The target is a Rap1a immunity protein domain-containing protein from Pseudomonadota, and the sequence used here may be just one domain of it.

Target sequence: MDWNNRKMAALLVAAAIAAWMPLAYGKICTEKDAVAADAMVDHLDSWAQVNSTFSKYGHCDDGGIAEGYSEAIARLLIDHWKALPELDKQIKLNPPLESFVRRHINSTLDTDDLAKIITLSTRSCPKGISPLCKALANAASQAEQ

The site is a mostly helical surface, rich in acidic residues and bordered by a loop. A minibinder of 66 residues lies against it, chiefly through the second of its two helices.

Starting binder: LEKLFKKFQSLQSKLYELSMEIEKKMAIAKENGDKKAKKEAKELKKEMRAVFKAFLQTMVEIDEAA

Folding the sequences together gives this model.
């Protein structure tokens, strides 16, 4: 591959990165980071795994990867609500995780899912974690409008 | 390398098409309570995730070949 073709290849890849690759403030999400982060999206079966992914790949939280995180977080909230106390535990271990979870409760989610999150957080809040339930209800209510 | 660029461009175009179609179906589902549009948007989101994985892998292959 000659010099002109490599320069053209670099320009095309850079433009696609700007359109579809996540960019995180203060740290660059490399192509290999993005592949690894996207692979983890399909295996977020616990809040500990969510926290581990956030700690390793939070700088990749943009674009198509961010949409995958939102779907995975919605599934954990709705289908595994009884595990919500474990989310509270993970937030105490890593406080920035709370804002990560909240920003993924957004308008890319199904309106039925947003309504379920509101109902669970207002009517089925586990004892001792009312502030977390209020934060989740607020995020879902804002995403509905 | 030329084959990889054509694949890359095809995947990029497909991602754009899918994102537009998903947005349209989600708007229809929200406005009308349309269960068909909701199901279609869900299936398109699954397809977009698969295309996105191929897009990322193609970018890695181009970088390694260059």
């Amino acid at each position: 591959m000659d010099w002109n073709n490599r320069k053209m290849a670099a320009l095309l890849v850079a433009a696609a990165i700007a359109a579809w690759m996540p960019l995180a403030y203060g740290k660059i999400c490399t192509e290999k980071d993005a592949v690894a982060a996207d692979a983890m999206v399909d295996h977020l079966d616990s809040w500990a795994q969510v926290n581990s992914t956030f700690s390793k790949y939070g700088h990749c939280d943009d674009g198509g990867i961010a949409e995958g995180y939102s779907e995975a977080i919605a599934r954990l909230l709705i289908d595994h609500w009884k595990a919500l106390p474990e989310l509270d535990k993970q937030i105490k271990l890593n406080p920035p995780l709370e804002s990560f979870v909240r920003r993924h409760i957004n308008s890319t989610l199904d309106t039925d899912d947003l309504a379920k999150i509101i109902t669970l957080s207002t009517r089925s809040c586990p004892k001792g974690i009312s502030p977390l339930c209020k934060a989740l209800a607020n995020a879902a209510s804002q995403a509905e409008q | 390398l030329e084959k990889l660029f054509k694949k890359f461009q095809s995947l990029q175009s497909k991602l754009y098409e899918l994102s537009m179609e998903i947005e349209k179906k989600m708007a229809i589902a929200k406005e009308n309570g349309d269960k068909k549009a909701k199901k279609e948007a869900k299936e398109l989101k699954k397809e977009m995730r698969a295309v996105f994985k191929a897009f990322l892998q193609t970018m890695v292959e181009i970088d390694e070949a260059a």

All the structures and binding effects here come from computation, not from measurement.

## Y16T+F55E

The binder's Y16 only grazes target W20, while its F55 rests against target A16 and W20. What happens with Y16T+F55E?

Predicted binding is about the same, so the starting design remains the running best. Neither new residue keeps a steady contact, and the binder's L15, M48 and L56 lose contacts with target W20 or M21. This hydrophobic patch apparently contributes little.

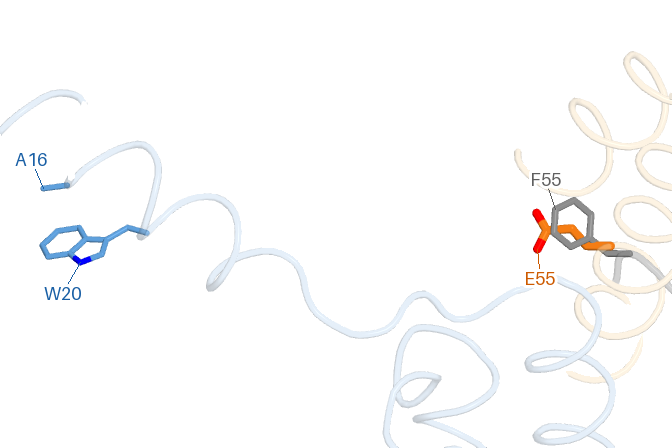
F55E beside target A16 and W20, with the old side chain gray, the new one orange and target residues blue. The close-ups each come from a single predicted structure, whose polar contacts are dashed; the discussion ignores those that don't recur across predictions.

## M48K

Binder M48 also leans on target W20. How does M48K, which puts a positive charge here, compare?

It is a far better predicted binder and becomes the running best. K48 forms a salt bridge with target E67, while some binder contacts with target A16 and W20 disappear. The new charge pair probably outweighs the lost packing.

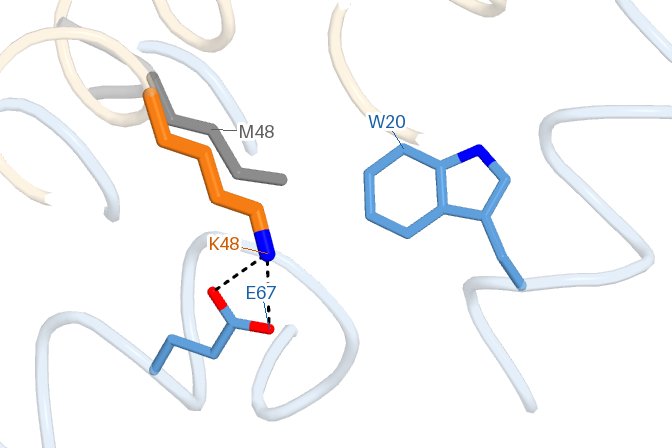
M48K with target W20 and E67.

## F52N

The ring of binder F52 lies against target D38, G64 and I65. What does the smaller, polar side chain of F52N do?

The variant performs about equally in silico and is not kept. N52 touches only target G64, but binder L56 picks up target I65, which may make up for the missing ring.

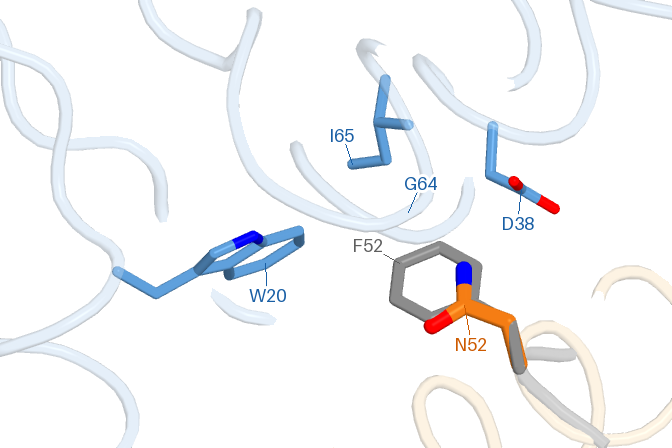
F52N among target W20, D38, G64 and I65.

## F8K+F52N

In the running best, binder F8 touches target V13, and F52 still covers target D38, G64 and I65. What if both change, as F8K+F52N?

The pair outperforms the running best in silico, and both changes are carried forward. K8 has no steady partner, and N52 touches target G64. Binder L56 trades target V35 for I65, and binder V60 gains target K32. Since F52N alone is neutral, the gain presumably comes from F8K or from the combination, though the contacts do not show how.

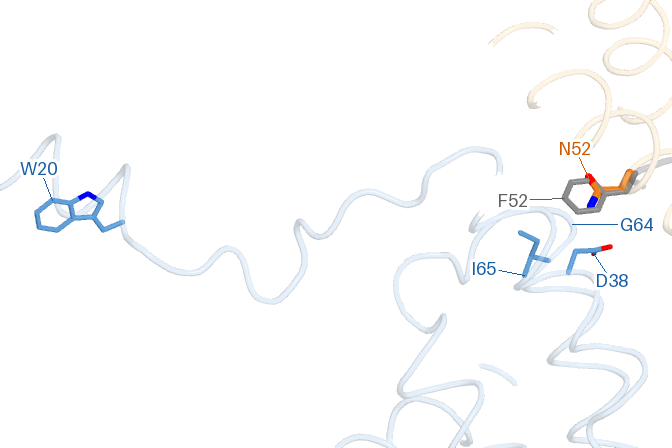
F52N, one change of the pair, with target W20, D38, G64 and I65.

## K30T+K45Q

Binder K30 donates a hydrogen bond to the backbone of target E144. Binder K45 makes a salt bridge with target E71 and a hydrogen bond to the backbone of target T108. Where does K30T+K45Q leave the design?

By the model, it is far less likely to bind, and it is dropped. The binder can no longer be placed reliably on the target. Losing K45's two interactions is a plausible cause, but the changes are not tested separately.

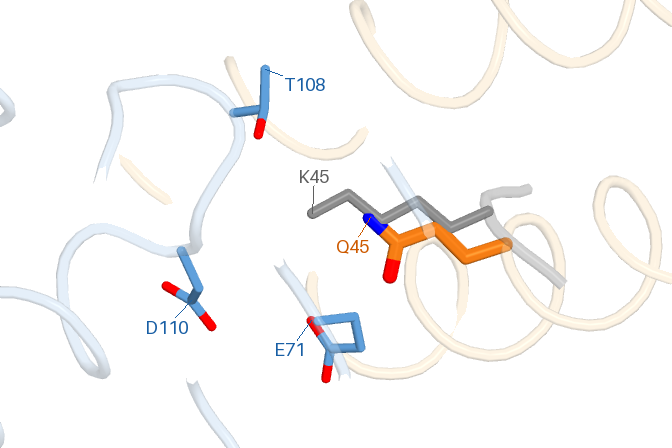
K45Q with target E71, T108 and D110.

## K48D

Binder K48 pairs with target E67. What follows when K48D reverses its charge?

The variant is expected to be a much weaker binder, so K48 stays. D48 puts a negative charge close to target E67, and binder V60 loses target K32. Attraction has probably become repulsion, which fits the order at this position: lysine, then neutral methionine, then aspartate.

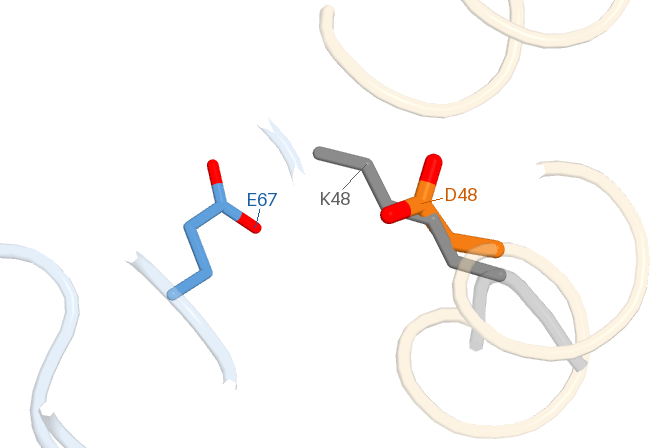
K48D next to target E67.

## D63E

Binder D63 touches target E31, one acid beside another. Does the extra methylene of D63E matter?

Predicted binding hardly moves, and the running best stands. E63 no longer rests on target E31, but their charges remain close, so the electrostatics are probably much the same.

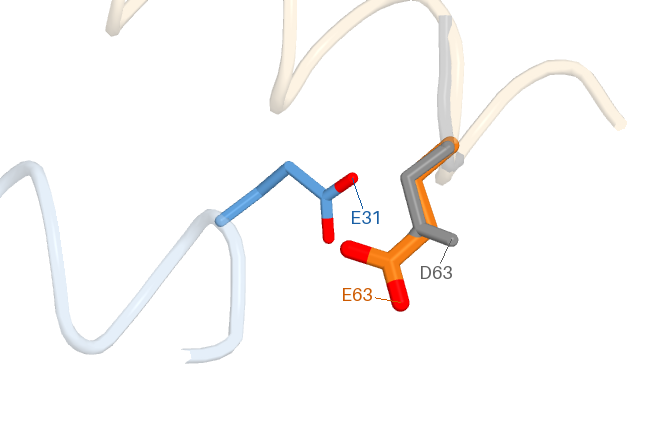
D63E next to target E31.

## L56Q

Binder L56 nestles among target A34, D38 and I65. How does L56Q, similar in size but polar, fare?

It underperforms by a wide margin in silico and is set aside. Q56 merely brushes target A34 and V35. Leucine seems to fill a small nonpolar patch amid the charges, where an amide would give up water for little in return.

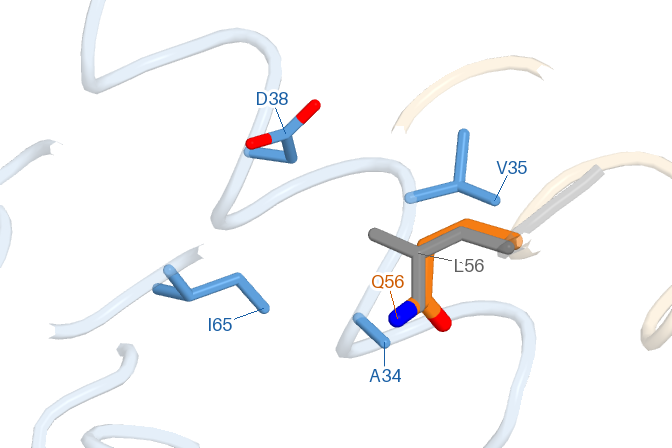
L56Q with target A34, V35, D38 and I65.

## K45G+D63L

Binder K45 holds target E71 and the T108 backbone, while binder D63 sits against the like-charged target E31. What is the net effect of K45G+D63L?

The result is a far poorer predicted binder, and neither change is kept. No dependable bound arrangement emerges. Glycine removes the lysine's interactions and tends to loosen helices. Both variants lacking K45 fare alike, which points to that residue, although each carries a second change.

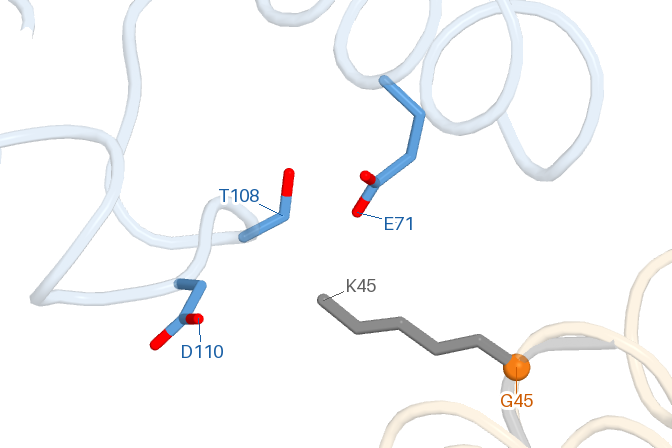
K45G, with the variant laid onto the earlier design's pose, near target E71, T108 and D110.

## V60N

Binder V60 contacts target E31 and K32. What does an amide bring in V60N?

The variant is about as likely to bind, by the model, and V60 stays. N60 touches target E31 and V35 and forms a hydrogen bond to the backbone of target K32. That bond may only repay the cost of taking the amide out of water.

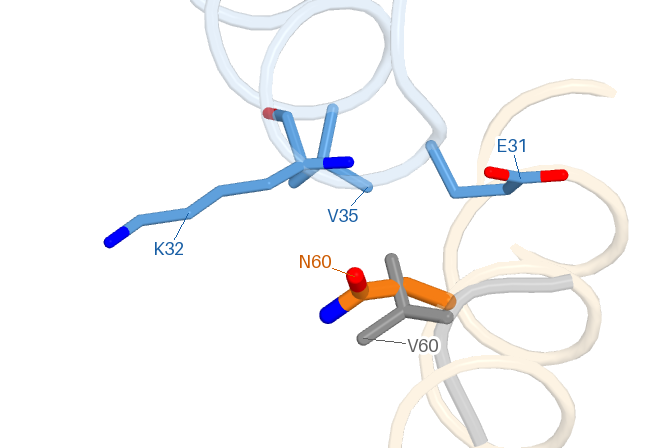
V60N with target E31, K32 and V35.

## E64W

Binder E64 makes only glancing contact with target K32. What comes of placing a large aromatic ring here with E64W?

Weaker binding is expected, and the change is discarded. W64 finds no lasting contact, and binder V60 loses target K32. The glutamate may offer that lysine a loose attraction that tryptophan cannot replace.

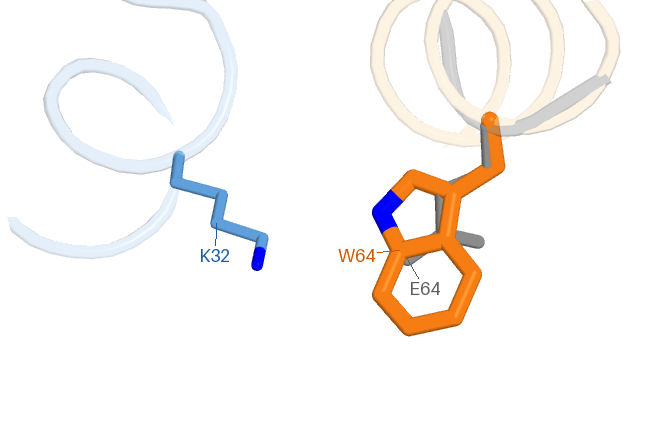
E64W near target K32, with the old binder laid onto the new pose.

## K42L

Binder K42 has no steady contact with the target. Does K42L make a difference?

This variant is far less likely to bind, by the model, so K42 is retained. L42 has no steady partner either, but binder M26 loses target T108, and binder K30 loses its hydrogen bond to target E144. Local contacts do not explain so large a drop. The lysine may matter through longer-range attraction to the acidic surface.

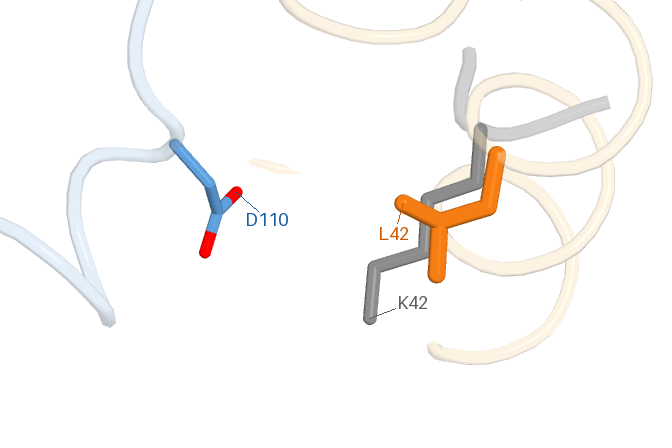
K42L with target D110.

## K30R+K42L

In the running best, binder K30 reaches the backbone of target E144, and binder K42 has no regular partner. How do the two changes in K30R+K42L work together?

They give a much poorer predicted binder, and the running best is unchanged. R30 lies against target T111, while L42 remains unengaged. K42L alone produces a large loss, so it is the likely cause here, and arginine does not rescue it.

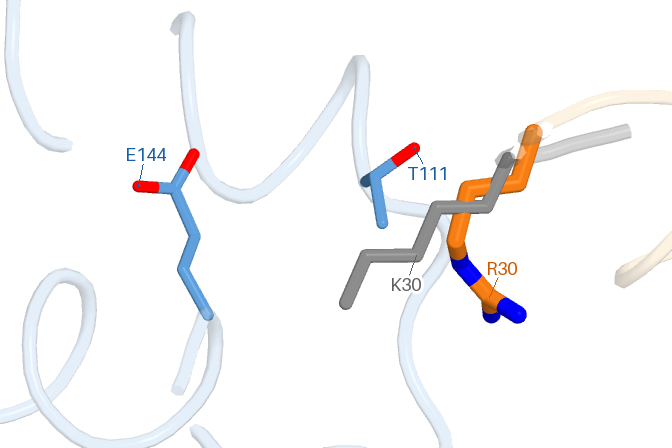
K30R with target T111 and E144.

## M59N

Binder M59 now scarcely reaches target E31. What happens when M59N makes it shorter and polar?

The variant is expected to be a stronger binder and takes over as the running best. N59 settles against target E31, the charge of binder D63 is no longer close to that glutamate, and binder M26 loses target T108. An amide may suit this charged edge better than methionine, and reduced repulsion could also help.

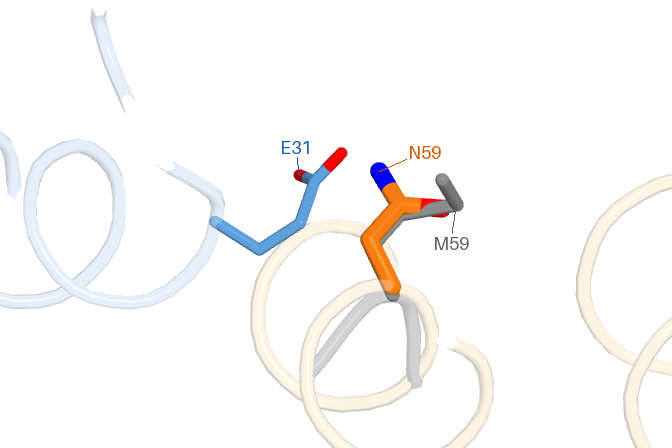
M59N next to target E31.

## N52R

Binder N52 sits on target G64, with acidic target residues nearby. How does the positive charge of N52R play out?

In silico it greatly underperforms the running best, which keeps N52. R52 still touches only target G64 and gains no salt bridge. Because phenylalanine is tolerated here, size alone is an unlikely explanation. A long, charged side chain confined without a partner may be the problem.

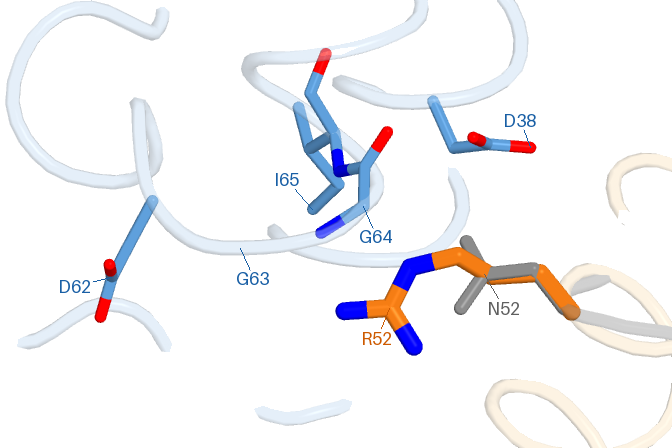
N52R among target D38, D62, G63, G64 and I65.

## K38R

Binder K38 forms salt bridges with both D110 and D112 of the target. Does the kind of positive group matter, as in K38R?

The two are comparable predicted binders, and K38 stays. R38 touches both aspartates but forms a salt bridge only with target D110. Keeping a positive charge near the pair appears to be enough.

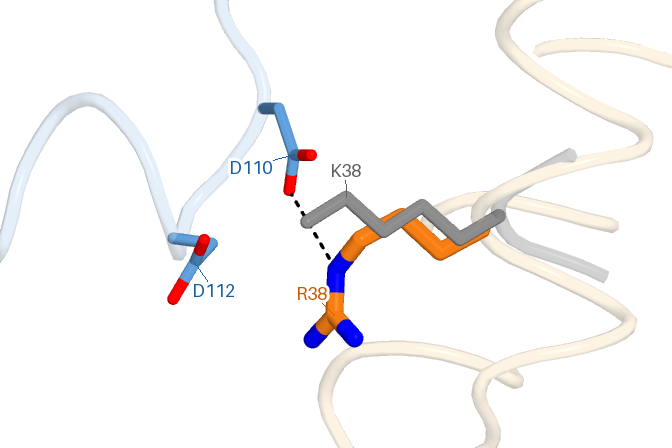
K38R with target D110 and D112.

## The overall best and what the target wants

The overall best design carries F8K+M48K+F52N+M59N. It is a far better predicted binder than the starting design, and its interface is modelled with confidence.

Final binder: LEKLFKKKQSLQSKLYELSMEIEKKMAIAKENGDKKAKKEAKELKKEKRAVNKAFLQTNVEIDEAA

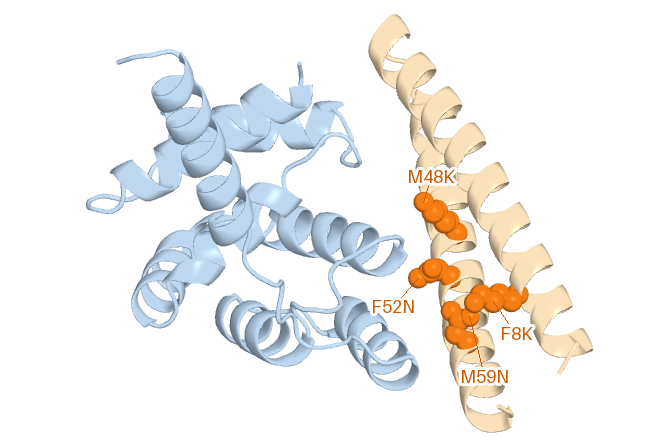
The whole final complex, with the target pale blue, the binder pale orange and side chains that differ from the start as orange spheres.

The predictions favor a helix that lines up positive side chains with the target's acids. Binder K38 meets target D110 and D112, K45 meets target E71 and the T108 backbone, and K48 meets target E67. Binder R49 pairs with target D42, and K53 with target D38 and D42, although neither is varied. The evidence for positive charge is clearest at position 48, and either lysine or arginine serves at 38.

Among these charges, the predictions favor a nonpolar leucine at binder position 56, against target A34 and I65, and an uncharged residue at 52, over target G64. Near target E31 and K32, they prefer asparagine to methionine at binder position 59 and accept valine or asparagine at 60. They also favor keeping binder E64, which forms a salt bridge with target K32 in the final complex. Hydrophobic contact around target W20 appears dispensable.

The binder changes they disfavor are an acid at 48, glutamine at 56, arginine at 52, tryptophan at 64 and the pairs that remove K45. Leucine in place of K42 is also strongly disfavored, so a residue can matter to predicted binding even without a steady contact.